Mutations in a minibinder against a PilZ domain-containing protein

The target is a PilZ domain-containing protein from Echinimonadaceae.

Target sequence: MITQGERRNFIRMSVDTPIRVKRLDSGDTISGTCQNLSATGLAVILSEPLKMGEEVEVFIDSTGDNIRPLEATATVLRMDPIEQDQYDVGFEITGYK

Starting binder sequence: SPAREELLDAVEVLGLLLPPEVFAELMRMARRGELTAERFRKAVPGFNKMLRQVVRRIERANQ

Structure prediction before any mutation:
Amino acid sequence: MITQGERRNFIRMSVDTPIRVKRLDSGDTISGTCQNLSATGLAVILSEPLKMGEEVEVFIDSTGDNIRPLEATATVLRMDPIEQDQYDVGFEITGYK
Amino acid sequence: SPAREELLDAVEVLGLLLPPEVFAELMRMARRGELTAERFRKAVPGFNKMLRQVVRRIERANQ
Repeated sequence: MITQGERRNFIRMSVDTPIRVKRLDSGDTISGTCQNLSATGLAVILSEPLKMGEEVEVFIDSTGDNIRPLEATATVLRMDPIEQDQYDVGFEITGYK
Repeated sequence: SPAREELLDAVEVLGLLLPPEVFAELMRMARRGELTAERFRKAVPGFNKMLRQVVRRIERANQ
């Protein structure tokens, strides 16, 4: 059973920032928008779909003086089509660089 | 308090994108109740939407 203290680290922050997603199987990079970020996951809008369970690397470039790039590995947990060429993808972060 | 806990969690998430020394200073101020919107904005310029979310949590924690 998860305690109250353990659940506080799951808060998600709305960020709406550019993100690049690199597919580990092909090396192809897809650009998108990271909508929100938590300690364990991200929600991203992409122009192309991904497969459930697919492993990727994610990169959020610095846009400010005190902001460093985020580099992490992640697995697709959820993939929801929104419109043509728009996909809402949920990731679980599996490792940080 | 729930607002205080949410602020600490928000600073933890932001810390994924911050240099370690900046993160440590923000967390120290947040734990002591010394983190204000002014101090936060001076420490972390950029990412207006993310900064607004954290500022809102700072303001809630200080109510």

All structures and binding effects described here come from computation rather than experiment.

Round 1 tests L16E in helix 1 of the starting binder. This design, the initial reference, has no reliably modelled placement on the target, so the partners of L16 are unknown. Predicted affinity is lower. The variant's placement is also uncertain, leaving no contacts to explain the loss.

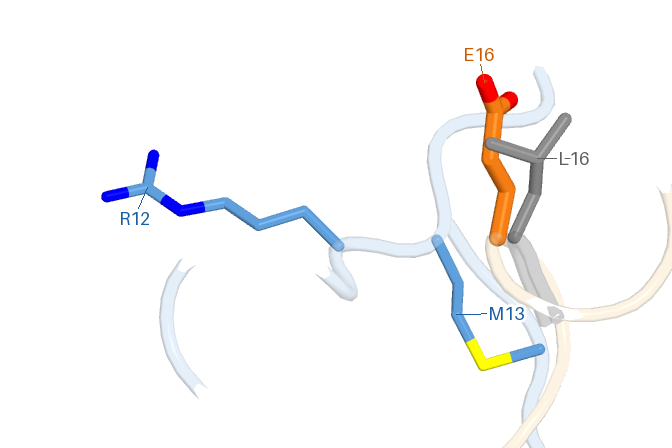
L16E near target R12 and M13, with the old binder laid onto the new pose, the old side chain gray, the new one orange and target residues blue. In every panel, a dashed line is a polar contact in that particular model; the discussion ignores those that don't recur across predictions.

Round 2 lengthens an acidic side chain in helix 1 with D9E, again without known contacts. The variant scores about level with the reference and is not kept. The charge is preserved, and the binding mode remains unresolved.

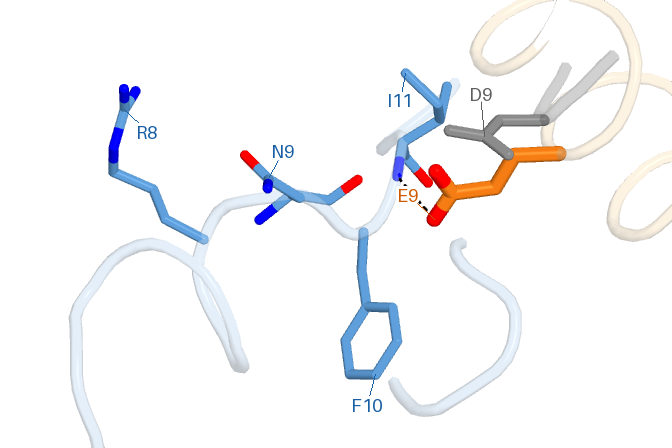
D9E with target R8, N9, F10 and I11.

In round 3, E6K reverses the charge of another helix 1 residue with no assignable partners. The mutation is expected to reduce affinity. Neither design docks convincingly, so the cause is unclear.

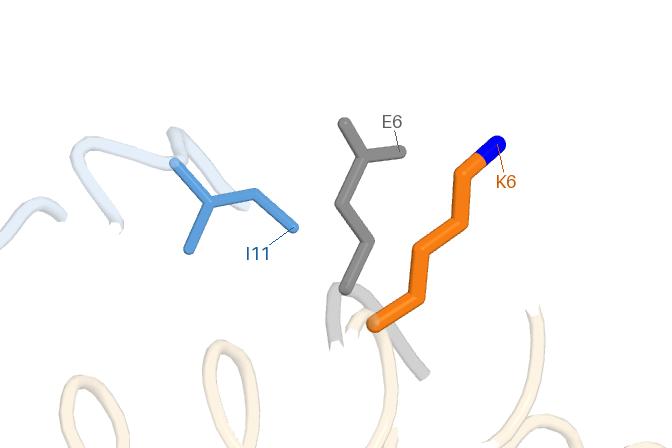
E6K with target I11.

Round 4 shortens a hydrophobic side chain in helix 1 with L14A; the contacts of L14 are likewise unknown. Predicted affinity is higher, and the variant becomes the reference. The binder now adopts a well-defined pose in which A14 only grazes target M13. Removing bulk may let the helix settle against the target, since alanine contributes little contact itself.

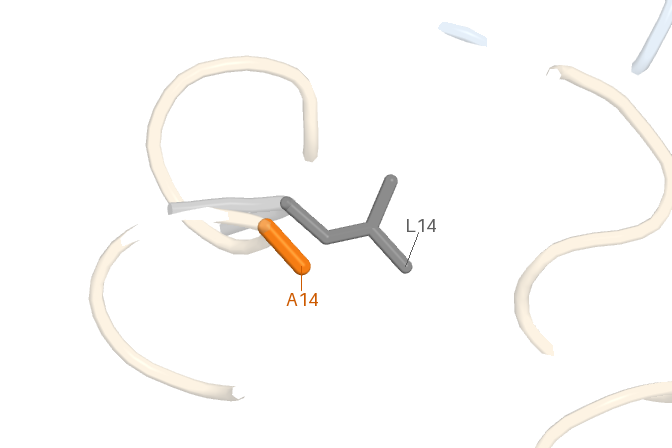
L14A, with no target residue near enough to be drawn.

Round 5 introduces K49V in helix 4, where the lysine rests against target S14 and D16 and forms a salt bridge with D16. The variant scores below the reference. Its placement becomes uncertain, plausibly because a short, uncharged valine cannot pair with the aspartate.

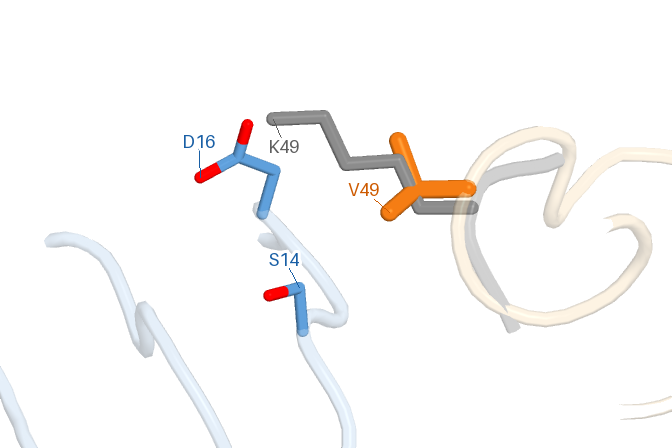
K49V with target S14 and D16.

V13N, in round 6, replaces a helix 1 valine nestled among target I11, M13, L37 and S38. Predicted affinity is much lower, and the defined pose is lost. This largely hydrophobic patch probably cannot repay the cost of stripping water from a polar amide.

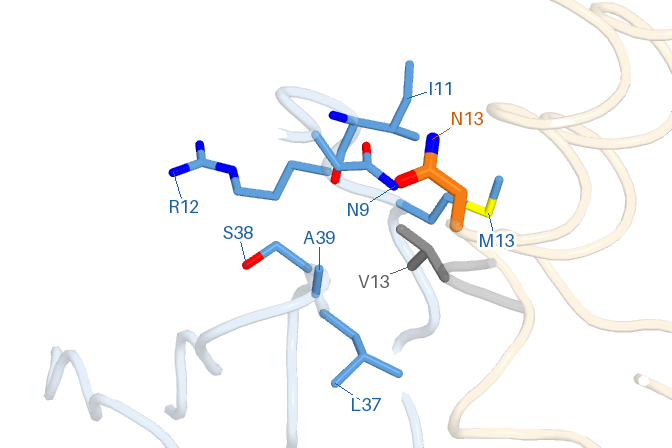
V13N, laid onto the earlier design's pose, amid target residues including I11, M13, L37 and S38.

Round 7 tests R57Y in helix 4, where the arginine lies against target I11. The mutation is expected to enhance affinity and joins L14A in the reference. Y57 keeps the contact with I11, although a backbone hydrogen bond between binder L17 and target R68 disappears. An aromatic ring is likely a better partner for isoleucine than a flexible, charged side chain.

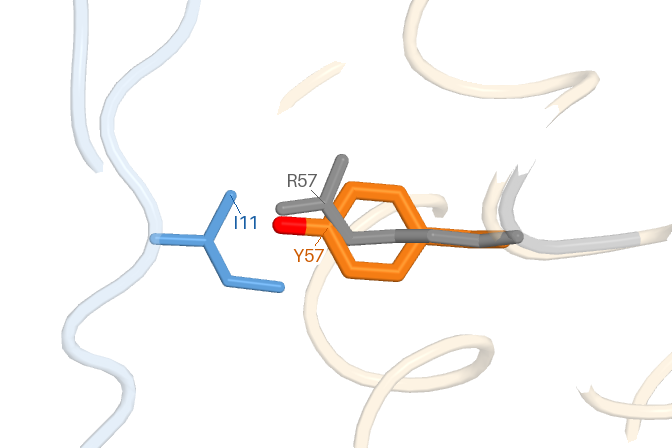
R57Y with target I11.

Round 8 makes L17T in helix 1, at a leucine that contacts target L37, I60 and L70. The variant scores far below the reference and can no longer be placed reliably. Threonine is shorter and partly polar, so it probably leaves this hydrophobic cluster poorly filled.

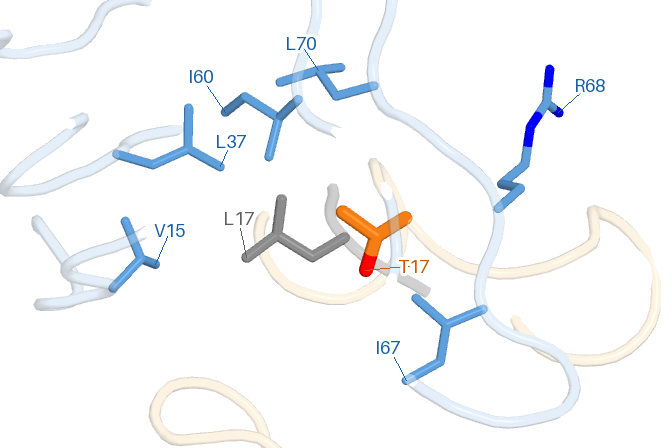
L17T with target residues including L37, I60 and L70.

Round 9 returns to binder position 9 with D9Y. In the current reference, the aspartate forms a salt bridge with target R7, makes a backbone-mediated hydrogen bond with target N9, and touches N9 and I11. Predicted affinity is much lower, with no dependable pose. Loss of the charge pair is a likely cause. That would fit the neutral result of D9E, although that comparison involved designs of uncertain placement.

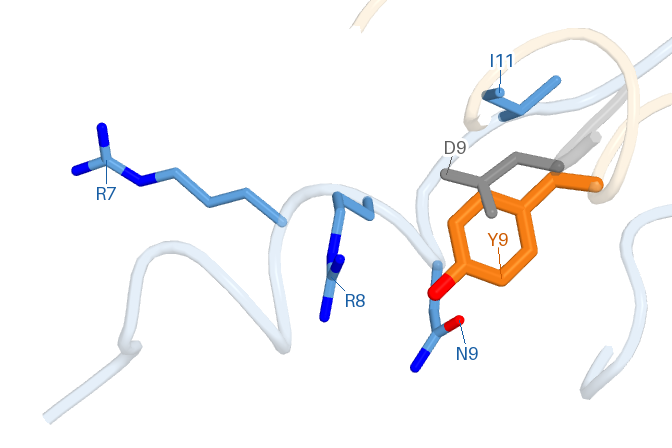
D9Y with target R7, R8, N9 and I11.

In round 10, E12R replaces a helix 1 glutamate that hydrogen bonds to target N9. The change is expected to reduce affinity. The new arginine sits close to target R8, while binder D9 loses its salt bridge with target R7 and binder P19 loses contact with target I67. Repulsion from the arginine-bearing loop probably disturbs the fit.

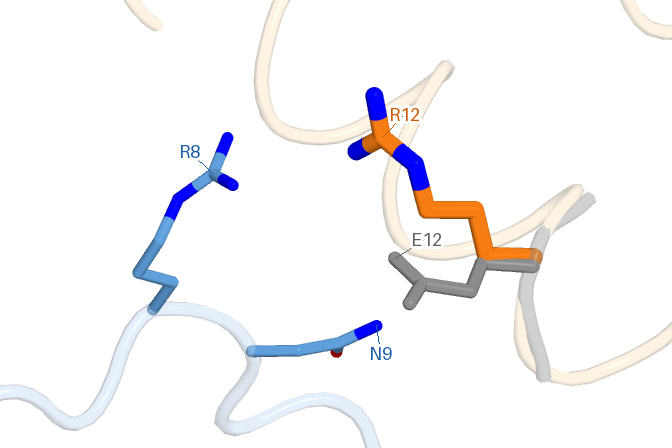
E12R with target R8 and N9.

Round 11 shortens an amide side chain in helix 4 with Q53N. The glutamine lies against target M13 and S14 and hydrogen bonds to the S14 backbone. The variant scores far below the reference. N53 retains the hydrogen bond but not the packing, and binder P19 and K49 lose contact with target I67 and S14, respectively. The backbone bond from binder L17 to target R68 returns without compensating. Glutamine's extra length appears to allow bonding and packing together.

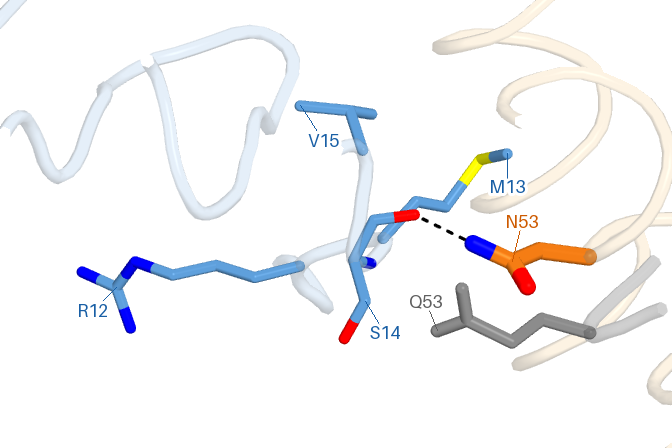
Q53N with target R12, M13, S14 and V15.

Round 12 applies A14G, removing the methyl group of a residue that only brushes target M13. Predicted affinity is much lower, and the pose becomes uncertain. So slight a contact hardly explains the loss; more likely, glycine destabilizes helix 1. Alanine may suit this position by being smaller than leucine while still favoring a helix.

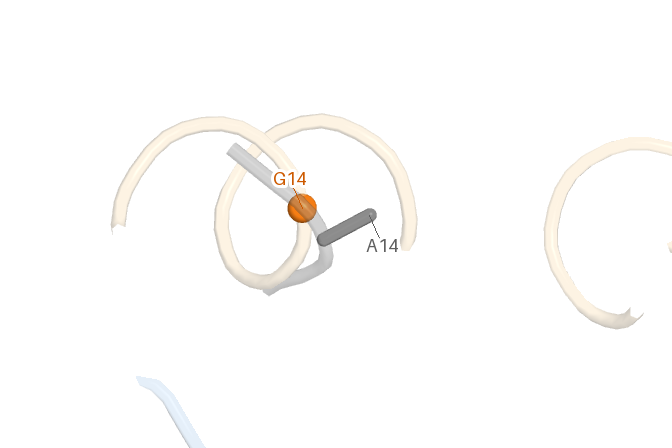
A14G, with no target residue within drawing range.

Round 13 tries Q53H at the glutamine that contacts target M13 and bonds to the target S14 backbone. This is expected to reduce affinity sharply. H53 makes only marginal contact with either residue and lacks the hydrogen bond. Binder L17 regains its bond to target R68, but binder E12, L17 and P19 lose their interactions with target N9, I60 and I67, respectively. The rigid ring probably cannot reproduce glutamine's reach and geometry.

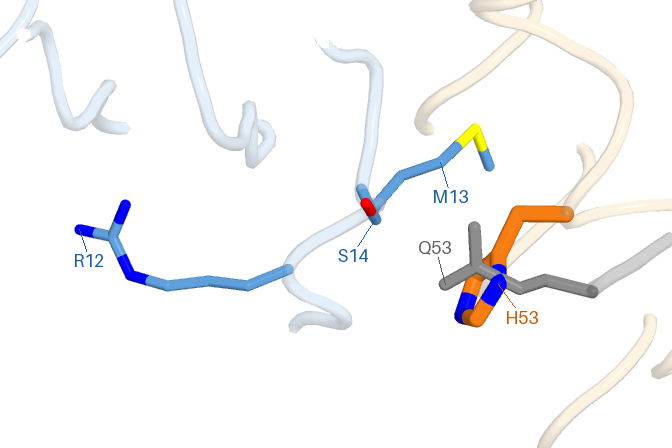
Q53H with target R12, M13 and S14.

In round 14, P45I alters a binder loop proline at the fringe of target I67. The variant scores far below the reference and has no clear binding mode. The contacts offer little explanation, though proline may hold the loop in a shape that positions helix 4.

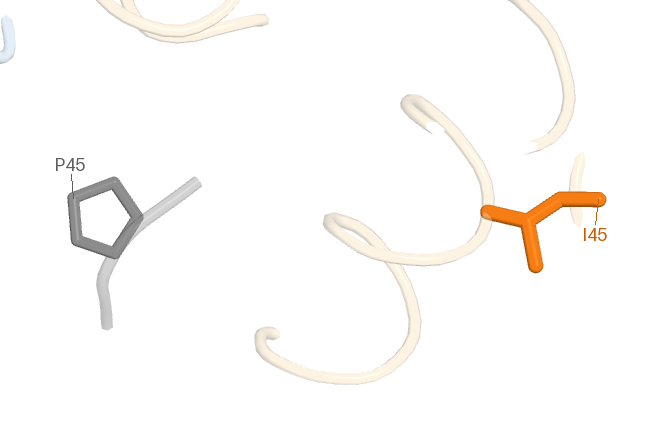
P45I, laid onto the earlier design's pose, with no target residue close enough to appear.

Round 15 places a larger ring at the glutamine beside target M13 and S14, with Q53Y. Predicted affinity is much lower. Y53 lies against target I11 and M13 but makes no bond to S14. Binder L17 gains contact with target M13 and its bond to R68, and binder K49 reaches target V15, yet binder D9 and E12 both lose their hold on target N9. Added hydrophobic contact apparently cannot replace glutamine's combination of fit and hydrogen bonding.

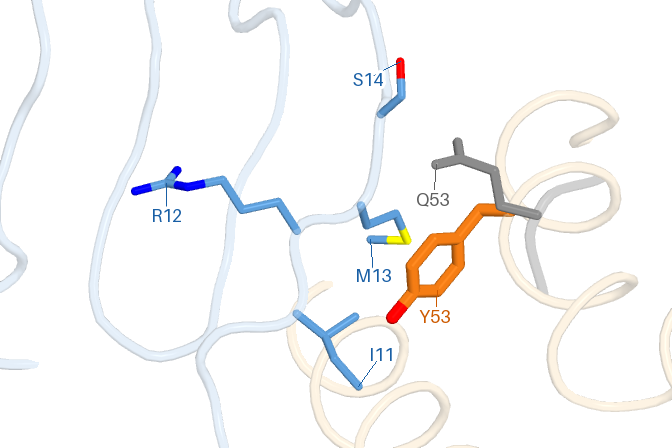
Q53Y with target I11, R12, M13 and S14.

Round 16 tests A10W in helix 1, where the alanine lightly touches target I11 and M13. A large reduction in affinity is expected. Tryptophan contacts both residues more fully, and the bond from binder L17 to target R68 reappears. However, binder D9 loses its salt bridge to target R7, and binder D9 and E12 lose their hydrogen bonds with target N9. The bulky ring probably pushes these polar partners apart.

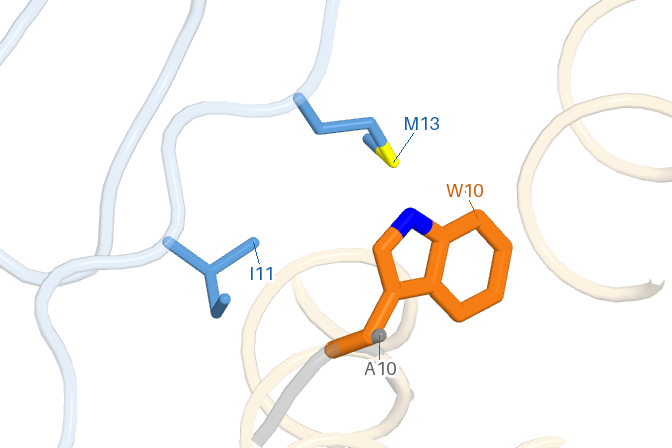
A10W with target I11 and M13.

Round 17 introduces P19V in the loop after helix 1, where the proline rests on target I67. Predicted affinity is much higher, and the variant becomes the reference. V19 contacts target N66 and R68 and forms a backbone-to-backbone hydrogen bond with N66. Binder L17 recovers its bond to target R68, binder V22 meets target N66 and binder F47 meets target V15, while the bond from binder E12 to target N9 is lost. Unlike proline, valine has a backbone NH to donate, which probably helps the two loops pair.

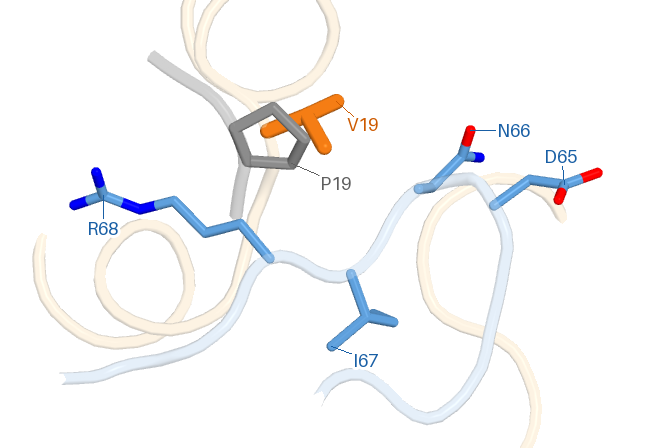
P19V with target D65, N66, I67 and R68.

The best design overall is L14A/P19V/R57Y, which scores far above the starting binder and has a confidently modelled interface.

Final binder sequence: SPAREELLDAVEVAGLLLVPEVFAELMRMARRGELTAERFRKAVPGFNKMLRQVVRYIERANQ

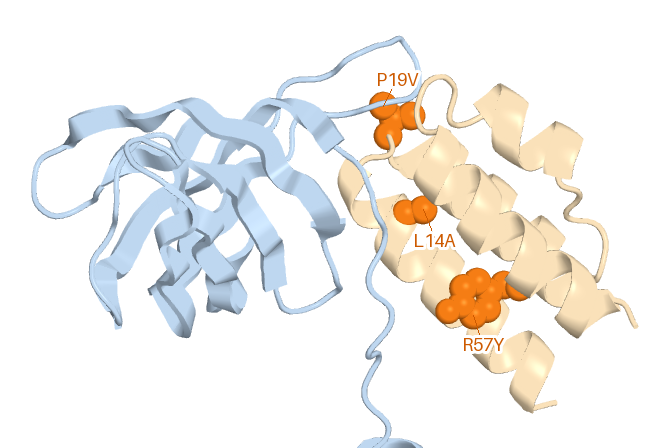
The final complex, with the target pale blue, the binder pale orange and the side chains that differ from the start as orange spheres.

The predictions favor a binder that covers the target's hydrophobic surface with nonpolar side chains. Binder V13, L16 and L17 surround target L37, with L16 also reaching Y96 and L17 reaching L70. Binder M50, V54 and Y57 cover target M13, with Y57 also on I11, and binder F47 meets target V15. Around this core, the models favor an acid at position 9 for target R7, a lysine at 49 for target D16, and a glutamine at 53 to bond with target R12 and S14. The target loop from N66 to R68 is held by backbone hydrogen bonds from binder L17, V19 and A43, with valine preferred over proline at 19.

The predictions also favor alanine at binder positions 10 and 14 and proline at 45. They argue against polar residues at 13, 16 and 17, positive charge at 6 or 12, bulk at 10, glycine at 14, and shorter or aromatic replacements at 53. Extra packing is not expected to help when it costs the surrounding salt bridges and hydrogen bonds.